The target is the addiction module toxin RelE from unclassified Elusimicrobiota, possibly just one domain of it.

Target sequence: MPAQLKYEDILIHAGHYFAAEWYFTAEGRVPAFDYYSVLSELDQDRFDDLIRYFCDAKPGTLMPKTFYRIEDPVHKIYALKPRDERFFTFTTLDAKIIVTNAYHKHSQQMTKADMECLETAARCKRDYLRRAKDGTYYEKR

Starting nanobody, numbered sequentially along the chain: DVQLQASGGGSVQAGGSLRLSCVASQNIKNFRRVGWYRQVPGSQRERVALIYMGLINYAGSVEGRFTISRDNAKNSIYLQMNNLKPEDSAVYYCRAYDDGAYWGQGTQVTVSS

Predicted structure:
């Protein structure tokens, strides 16, 4: 964990069944929070509500596809969907949901730029899993 | 119901500094988001600074000049405004959010050239 970050900075919500966290790079960037921080109050409130709902629902509860949907079946990347925003996520074996990055949905079909955001989410997941396995993701430097 | 009281506004020459304070009537440690907003008459309210838990974001126009902070023991949110410019003149509002939004009353900041 970069020296400028503390765990309480990246913790979004400690729910009954899941904890939600912002993904962070080895350099200390927090891409999904950077995106979130410039959203309207309504979109921020919607995101917060979806996170709480996900983290407090019993495991196996189905969320409507309007709020939570698989976007990359190969890498198991899901999107949380506050209105027209898409926040990419993955879950972990220790009951975390990690929020990697986001994009604004302009149309029903993903553009090339939108697909690059999805590819970025997969890279973030690989980086998270590598650093978590190595014991370097959560450890203070 | 939470009440927010903003203060510290005033008149200052360009290049000067002001410190805004926002005091809550109840414990603010549970508010995940707190921020400062400003509004010029006839325009939309804009976010100036945001604290989400411990992460901070600033509007590009104020980054490097303004500092948001919170003191949970004093139930207070602060905005330190340095190197003020005439375009910073506005009514400033504090906001806190948990299950609902709470707004402070505005405090006027006027920066003369």
């Amino acid at each position: 964990m970069p020296a400028q970050l503390k765990y309480e900075d990246i913790l979004i919500h400690a729910g009954h069944y899941f904890a939600a966290e912002w993904y962070f790079t080895a350099e200390g960037r927090v891409p999904a929070f950077d995106y979130y921080s410039v959203l309207s109050e309504l979109d921020q409130d919607r995101f917060d509500d979806l996170i709480r709902y996900f983290c407090d629902a019993k495991p196996g509860t189905l969320m409507p596809k309007t709020f939570y949907r698989i976007e990359d079946p190969v890498h198991k990347i899901y999107a949380l969907k506050p209105r027209d925003e898409r926040f990419f996520t993955f879950t972990t074996l220790d009951a975390k949901i990690i929020v990697t990055n986001a994009y604004h949905k302009h149309s029903q079909q993903m553009t090339k730029a939108d697909m690059e955001c999805l590819e970025t989410a997969a890279r973030c997941k690989r980086d998270y899993l590598r650093r978590a396995k190595d014991g370097t993701y959560y450890e203070k430097r | 119901d939470v009440q927010l009281q903003a203060s510290g506004g005033g008149s200052v020459q360009a290049g000067g500094s002001l410190r805004l304070s926002c005091v809550a009537s109840q414990n603010i440690k549970n508010f995940r988001r707190v921020g400062w907003y400003r509004q010029v008459p006839g325009s939309q309210r804009e976010r100036v600074a945001l604290i989400y838990m411990g992460l901070i974001n600033y509007a590009g126009s104020v980054e490097g000049r303004f500092t948001i902070s919170r003191d949970n023991a004093k139930n207070s949110i602060y905005l330190q405004m340095n190197n003020l410019k005439p375009e910073d003149s506005a009514v400033y509002y504090c906001r806190a959010y948990d299950d609902g939004a709470y707004w402070g009353q505005g405090t006027q900041v006027t920066v003369s050239s």

All the structures and binding effects here are computed, not measured.

Q: Before I put L55→R on the order sheet, is it predicted to hurt binding?

A: Yes, binding is expected to suffer. The binder's L55, in CDR2, rests against target D9 and F33. With arginine, the complex can't be modelled reliably. Despite the nearby acid, a long charged side chain may be a poor partner for F33's ring.

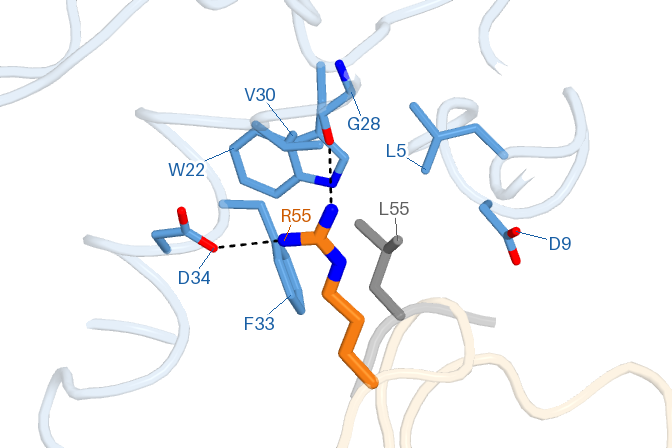
L55→R near target D9, W22 and F33, with the old side chain gray, the new one orange and target residues blue. In every panel, a dashed line is a polar contact in that particular model; the text goes by what most predictions agree on, which may be fewer bonds.

Q: Is the interaction likely to be reinforced by R32→Y + Y52→H?

A: Yes, likely reinforced, and both substitutions carry forward. In CDR1, the binder's R32 hydrogen-bonds to the backbone of target I12 but sits near the like-charged R52. Tyrosine removes that repulsion and hydrogen-bonds to target H13 and R52. In CDR2, histidine keeps the old tyrosine's contacts with target I12, W22, F33 and Y36, adding hydrogen bonds to Y36 and D48. Either change could be responsible.

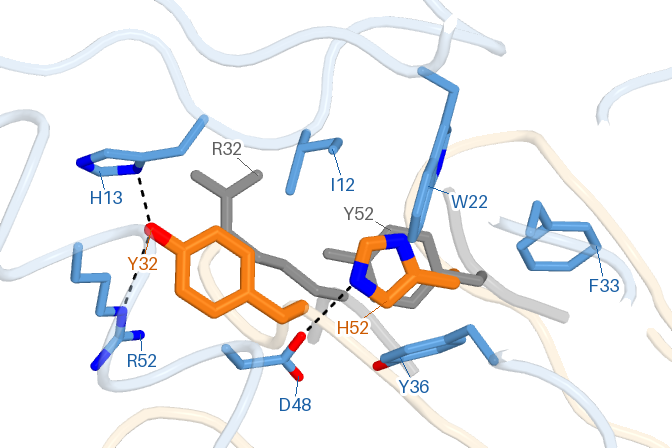
R32→Y + Y52→H among target I12, H13, Y36, D48 and R52.

Q: Does R95→M + Y97→L hurt the binder's predicted binding?

A: Yes, badly. In CDR3, R95 lies against target E41 and forms a salt bridge with D45, while Y97 touches D45 and hydrogen-bonds to D49. The variant has no dependable docked position, plausibly because two greasy side chains now face an acidic helix.

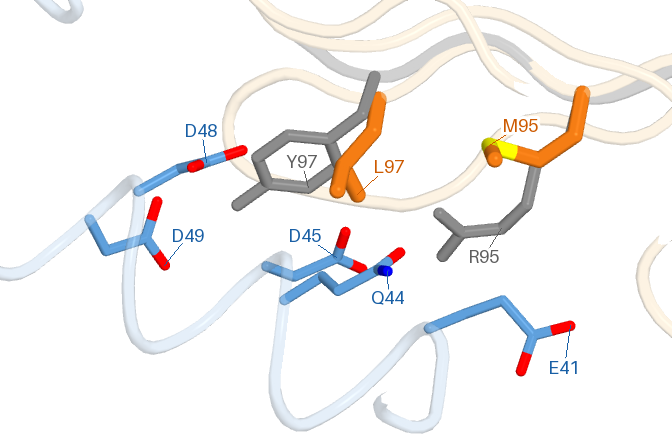
R95→M + Y97→L laid onto the earlier design's pose, beside target E41, D45 and D49.

Q: Relative to the best design so far, would R95→I be expected to raise or lower binding?

A: Lower it sharply, most likely. Even with the binder's Y97 intact, the model finds no convincing complex. Isoleucine can't form the salt bridge to target D45, which suggests that arginine's charge and reach matter here.

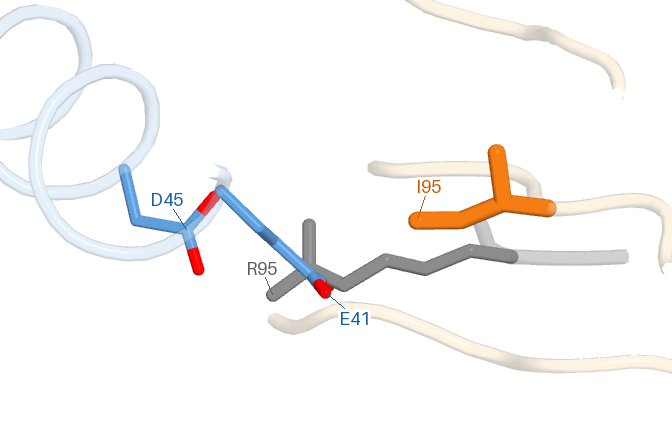
R95→I beside target E41 and D45.

Q: Before I order G54→R, should I expect it to hurt binding?

A: No, it's predicted to help, and it stays. Glycine in CDR2 only grazes target E8 and D9, whereas arginine lies against both. No salt bridge appears, but added contact and complementary charge probably outweigh the contacts that the binder's L50 and H52 give up.

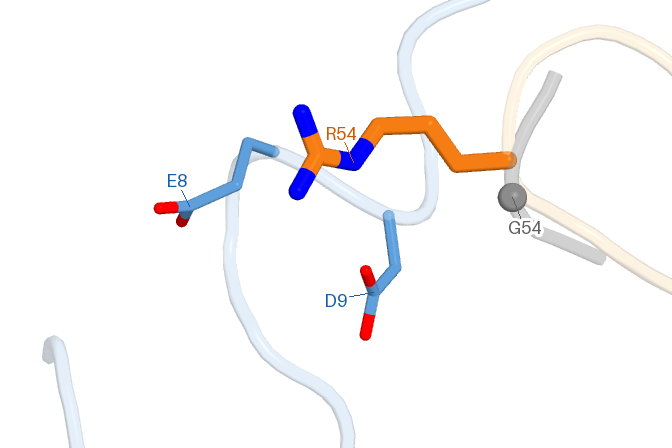
G54→R beside target E8 and D9.

Q: Is H52→L likely to strengthen the interaction?

A: No, it's likely undermined. Leucine nestles against target W22, F33 and Y36, but loses histidine's contact with I12 and its hydrogen bonds to Y36 and D48. The site seems to reward polar atoms even among aromatic neighbors.

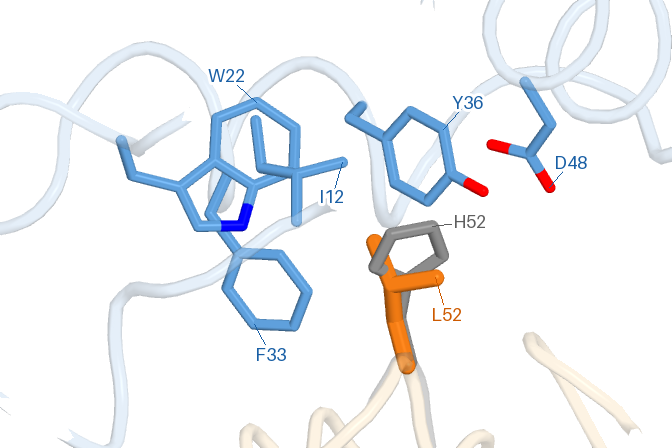
H52→L among target I12, W22, F33, Y36 and D48.

Q: Does L55→T hurt binding in the model?

A: Yes, severely. The binder's leucine now touches target W22 as well as D9 and F33, and threonine leaves the docking uncertain. It is probably too short and polar to cover those rings.

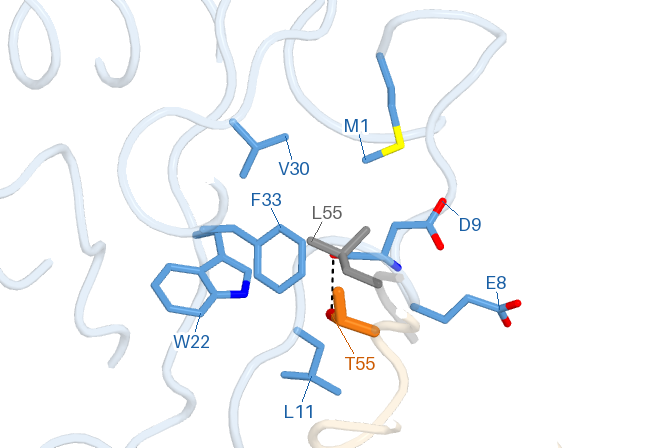
L55→T near target D9, W22 and F33.

Q: Would R33→I be expected to raise or lower binding?

A: Lower it a great deal, most likely. In CDR1, R33 hydrogen-bonds to target Y36 and Q44 and forms salt bridges with D45 and D48. Isoleucine keeps only a nonpolar contact with Y36, and the binder's Y32 and H52 lose hydrogen bonds too. The arginine appears to anchor a wider polar network.

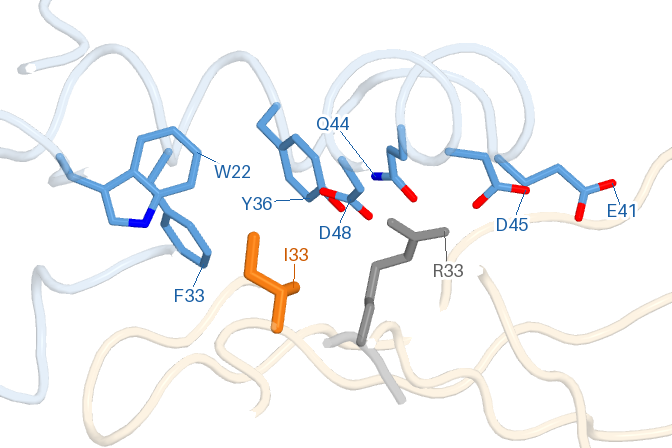
R33→I facing target Y36, Q44, D45 and D48.

Q: Before M53→V goes on the order sheet, is it predicted to hurt binding?

A: No, it should actually help, so it joins the best design so far. Both side chains touch target I12 from CDR2, and the binder's H52 regains contact with target W22. Compact, branched valine may let the loop settle better, though the contacts change little.

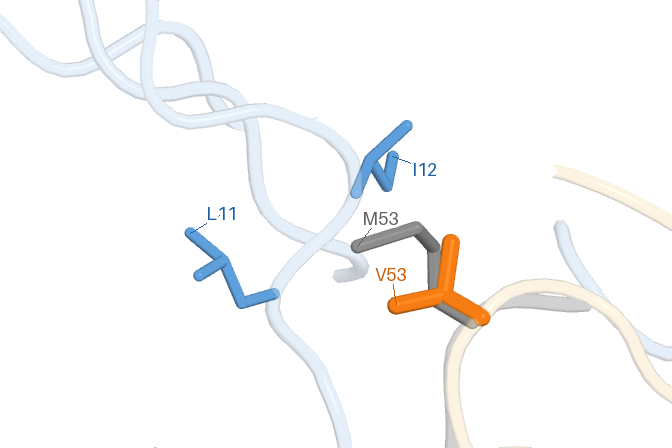
M53→V beside target L11 and I12.

Q: Is the interaction likely to be reinforced by V53→N?

A: No, likely weakened. Asparagine hydrogen-bonds to the backbone of target L11 and I12, but valine's nonpolar contact with I12 goes, as does the binder's H52 contact with target W22. The new bonds may not repay the cost of stripping water from an amide.

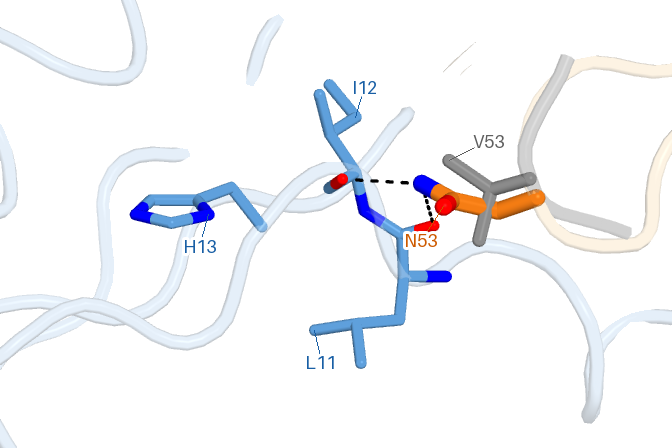
V53→N beside target L11, I12 and H13.

Q: Does R33→K hurt predicted binding?

A: No, it's essentially unchanged, and arginine stays. Lysine keeps the salt bridges to target D45 and D48 and the hydrogen bond to Y36. It lets go of Q44, which the binder's R47 picks up. Set beside isoleucine, this points to positive charge as the main requirement.

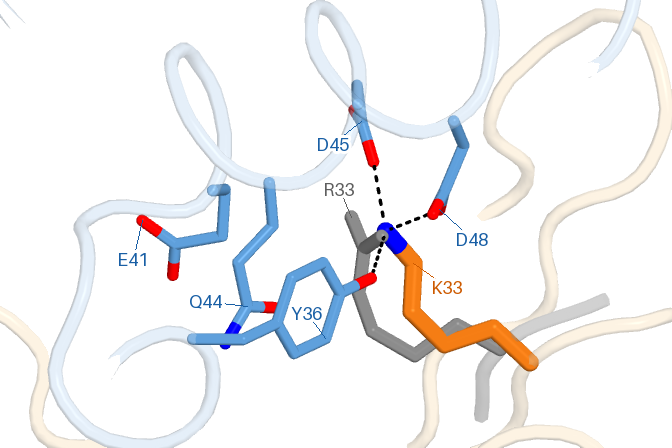
R33→K facing target Y36, Q44, D45 and D48.

Q: Relative to the best design so far, should N57→Q raise or lower binding?

A: Lower it, most likely. Both amides touch target F33 and S37 from CDR2, while the binder's L50 loses contact with F33. The longer side chain may crowd this spot, but the contacts give no clear explanation.

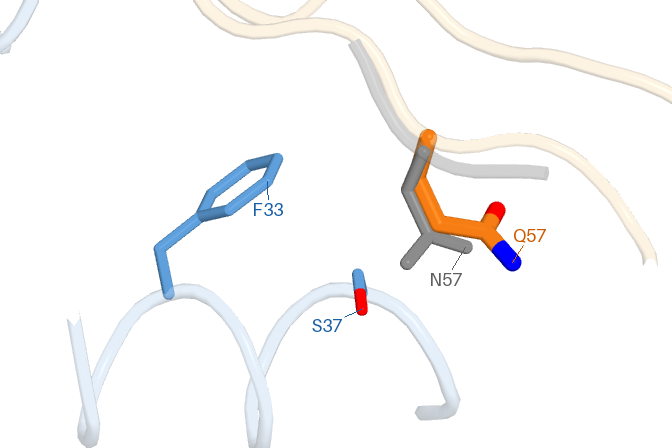
N57→Q beside target F33 and S37.

Q: Before I order R95→K + Y97→S, is binding predicted to suffer?

A: Yes, heavily. Lysine forms its salt bridge with target E41 in place of D45. Serine makes no lasting contact, where tyrosine reached target D45, D48 and D49. The blame can't be divided, but keeping a positive charge at binder position 95 isn't enough to rescue this pair.

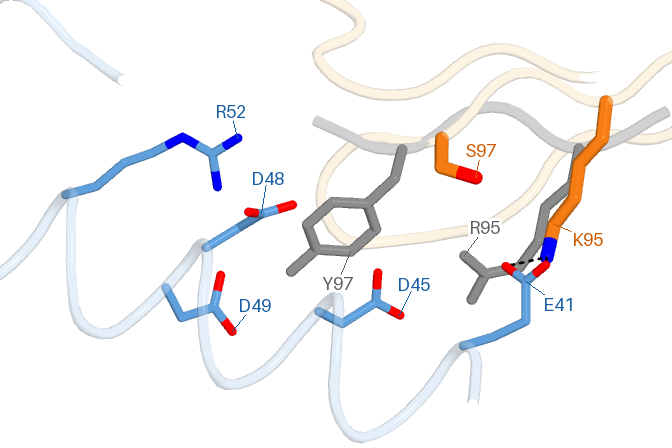
R95→K + Y97→S along target E41, D45, D48 and D49.

Q: Is N57→S + D99→G likely to reinforce the interaction?

A: Yes, likely so, and both are kept. Serine still touches target F33 and makes a hydrogen bond to S37. In CDR3, glycine gives up aspartate's salt bridge with target R52 and just brushes D49. A better fit for serine could explain the gain, as could removing an acid near D49, but neither substitution is tested alone.

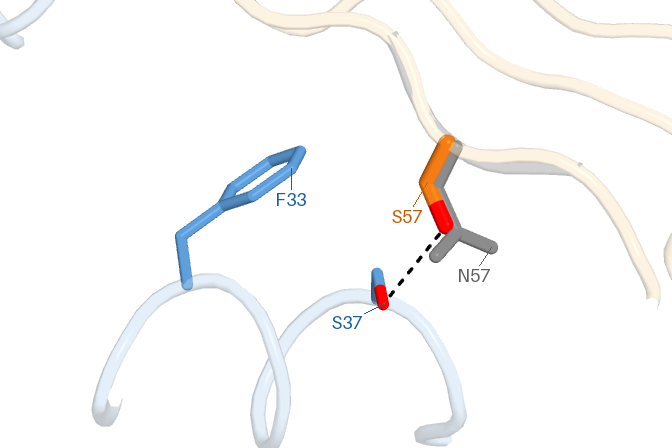
N57→S beside target F33 and S37.

Q: Does L55→G hurt the binder's modelled binding?

A: Yes, drastically. Glycine removes the side chain that meets target D9, W22 and F33, and no trustworthy complex emerges. Together with arginine and threonine, it suggests that this position needs nonpolar bulk.

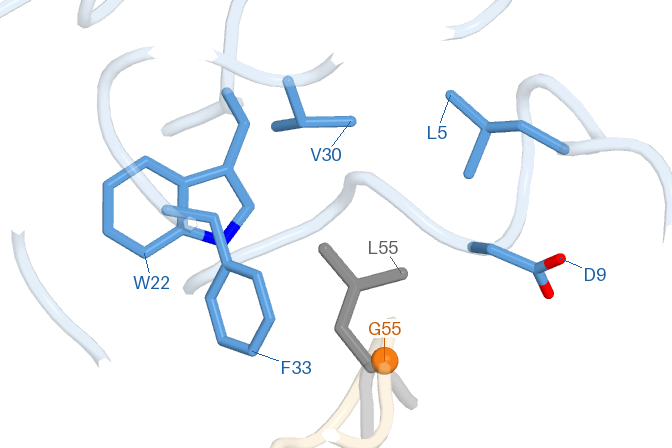
L55→G laid onto the earlier design's pose, near target D9, W22 and F33.

Q: Would G99→Y be expected to raise or lower binding?

A: Lower it, most likely. Tyrosine adds contact with target D49 and R52, and the binder's D98 gains a salt bridge to R52, so the contacts don't explain the drop. Perhaps CDR3 benefits from glycine's backbone freedom.

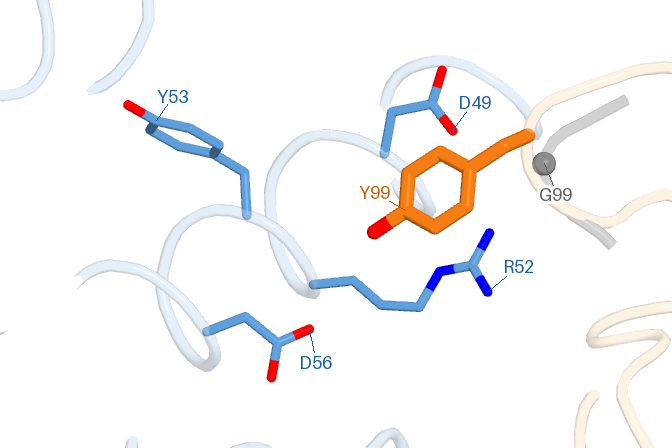
G99→Y beside target D49 and R52.

Q: Before I put R33→Y on the order sheet, does the prediction say it hurts?

A: Yes, binding is expected to suffer greatly, and the binder's placement becomes uncertain. Tyrosine can hydrogen-bond, but like isoleucine it lacks the charge that arginine and lysine offer to target D45 and D48.

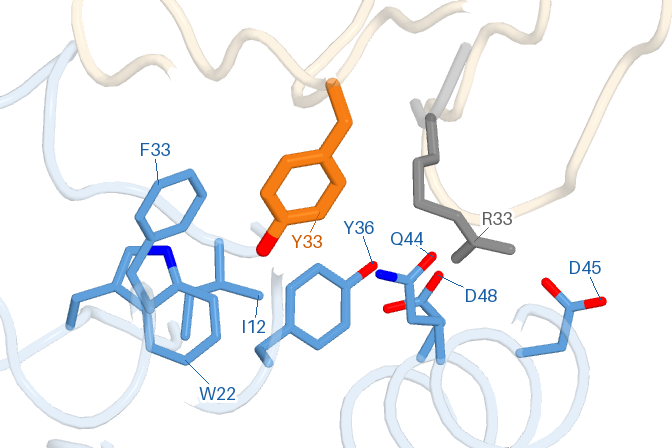
R33→Y facing target Y36, Q44, D45 and D48.

The best design overall carries R32→Y + Y52→H + M53→V + G54→R + N57→S + D99→G. Its interface is modelled with confidence, and its predicted binding is far better than the starting nanobody's.

Final sequence: DVQLQASGGGSVQAGGSLRLSCVASQNIKNFYRVGWYRQVPGSQRERVALIHVRLISYAGSVEGRFTISRDNAKNSIYLQMNNLKPEDSAVYYCRAYDGGAYWGQGTQVTVSS

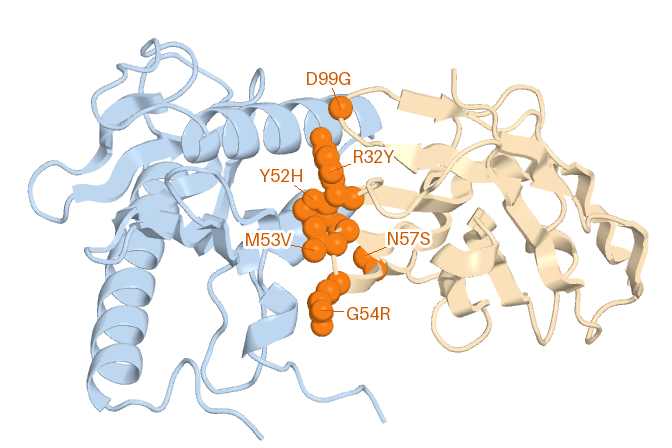
The final complex, with the target pale blue, the binder pale orange and side chains that differ from the start as orange spheres.

So what does this target want? The predictions favor positive charge against its acidic helix: arginine or lysine at binder position 33 for target D45 and D48, and arginine at 95 for E41 and D45. The binder's Y97 reaches target D49 and looks worth keeping, though it is never changed alone. Arginine at binder position 54 suits the other acidic patch, target E8 and D9.

Elsewhere, the models favor leucine at binder position 55 against target W22 and F33, compact valine at 53 against I12, and histidine at 52 to hydrogen-bond with Y36 and D48. Tyrosine at 32, serine at 57 and glycine at 99 also belong to the favored set, although each arrives as half of a pair.

The predictions argue against uncharged residues at binder positions 33 and 95, small or polar ones at 55, leucine at 52, asparagine at 53, and extra bulk at 57 or 99, even where the replacement makes new contacts.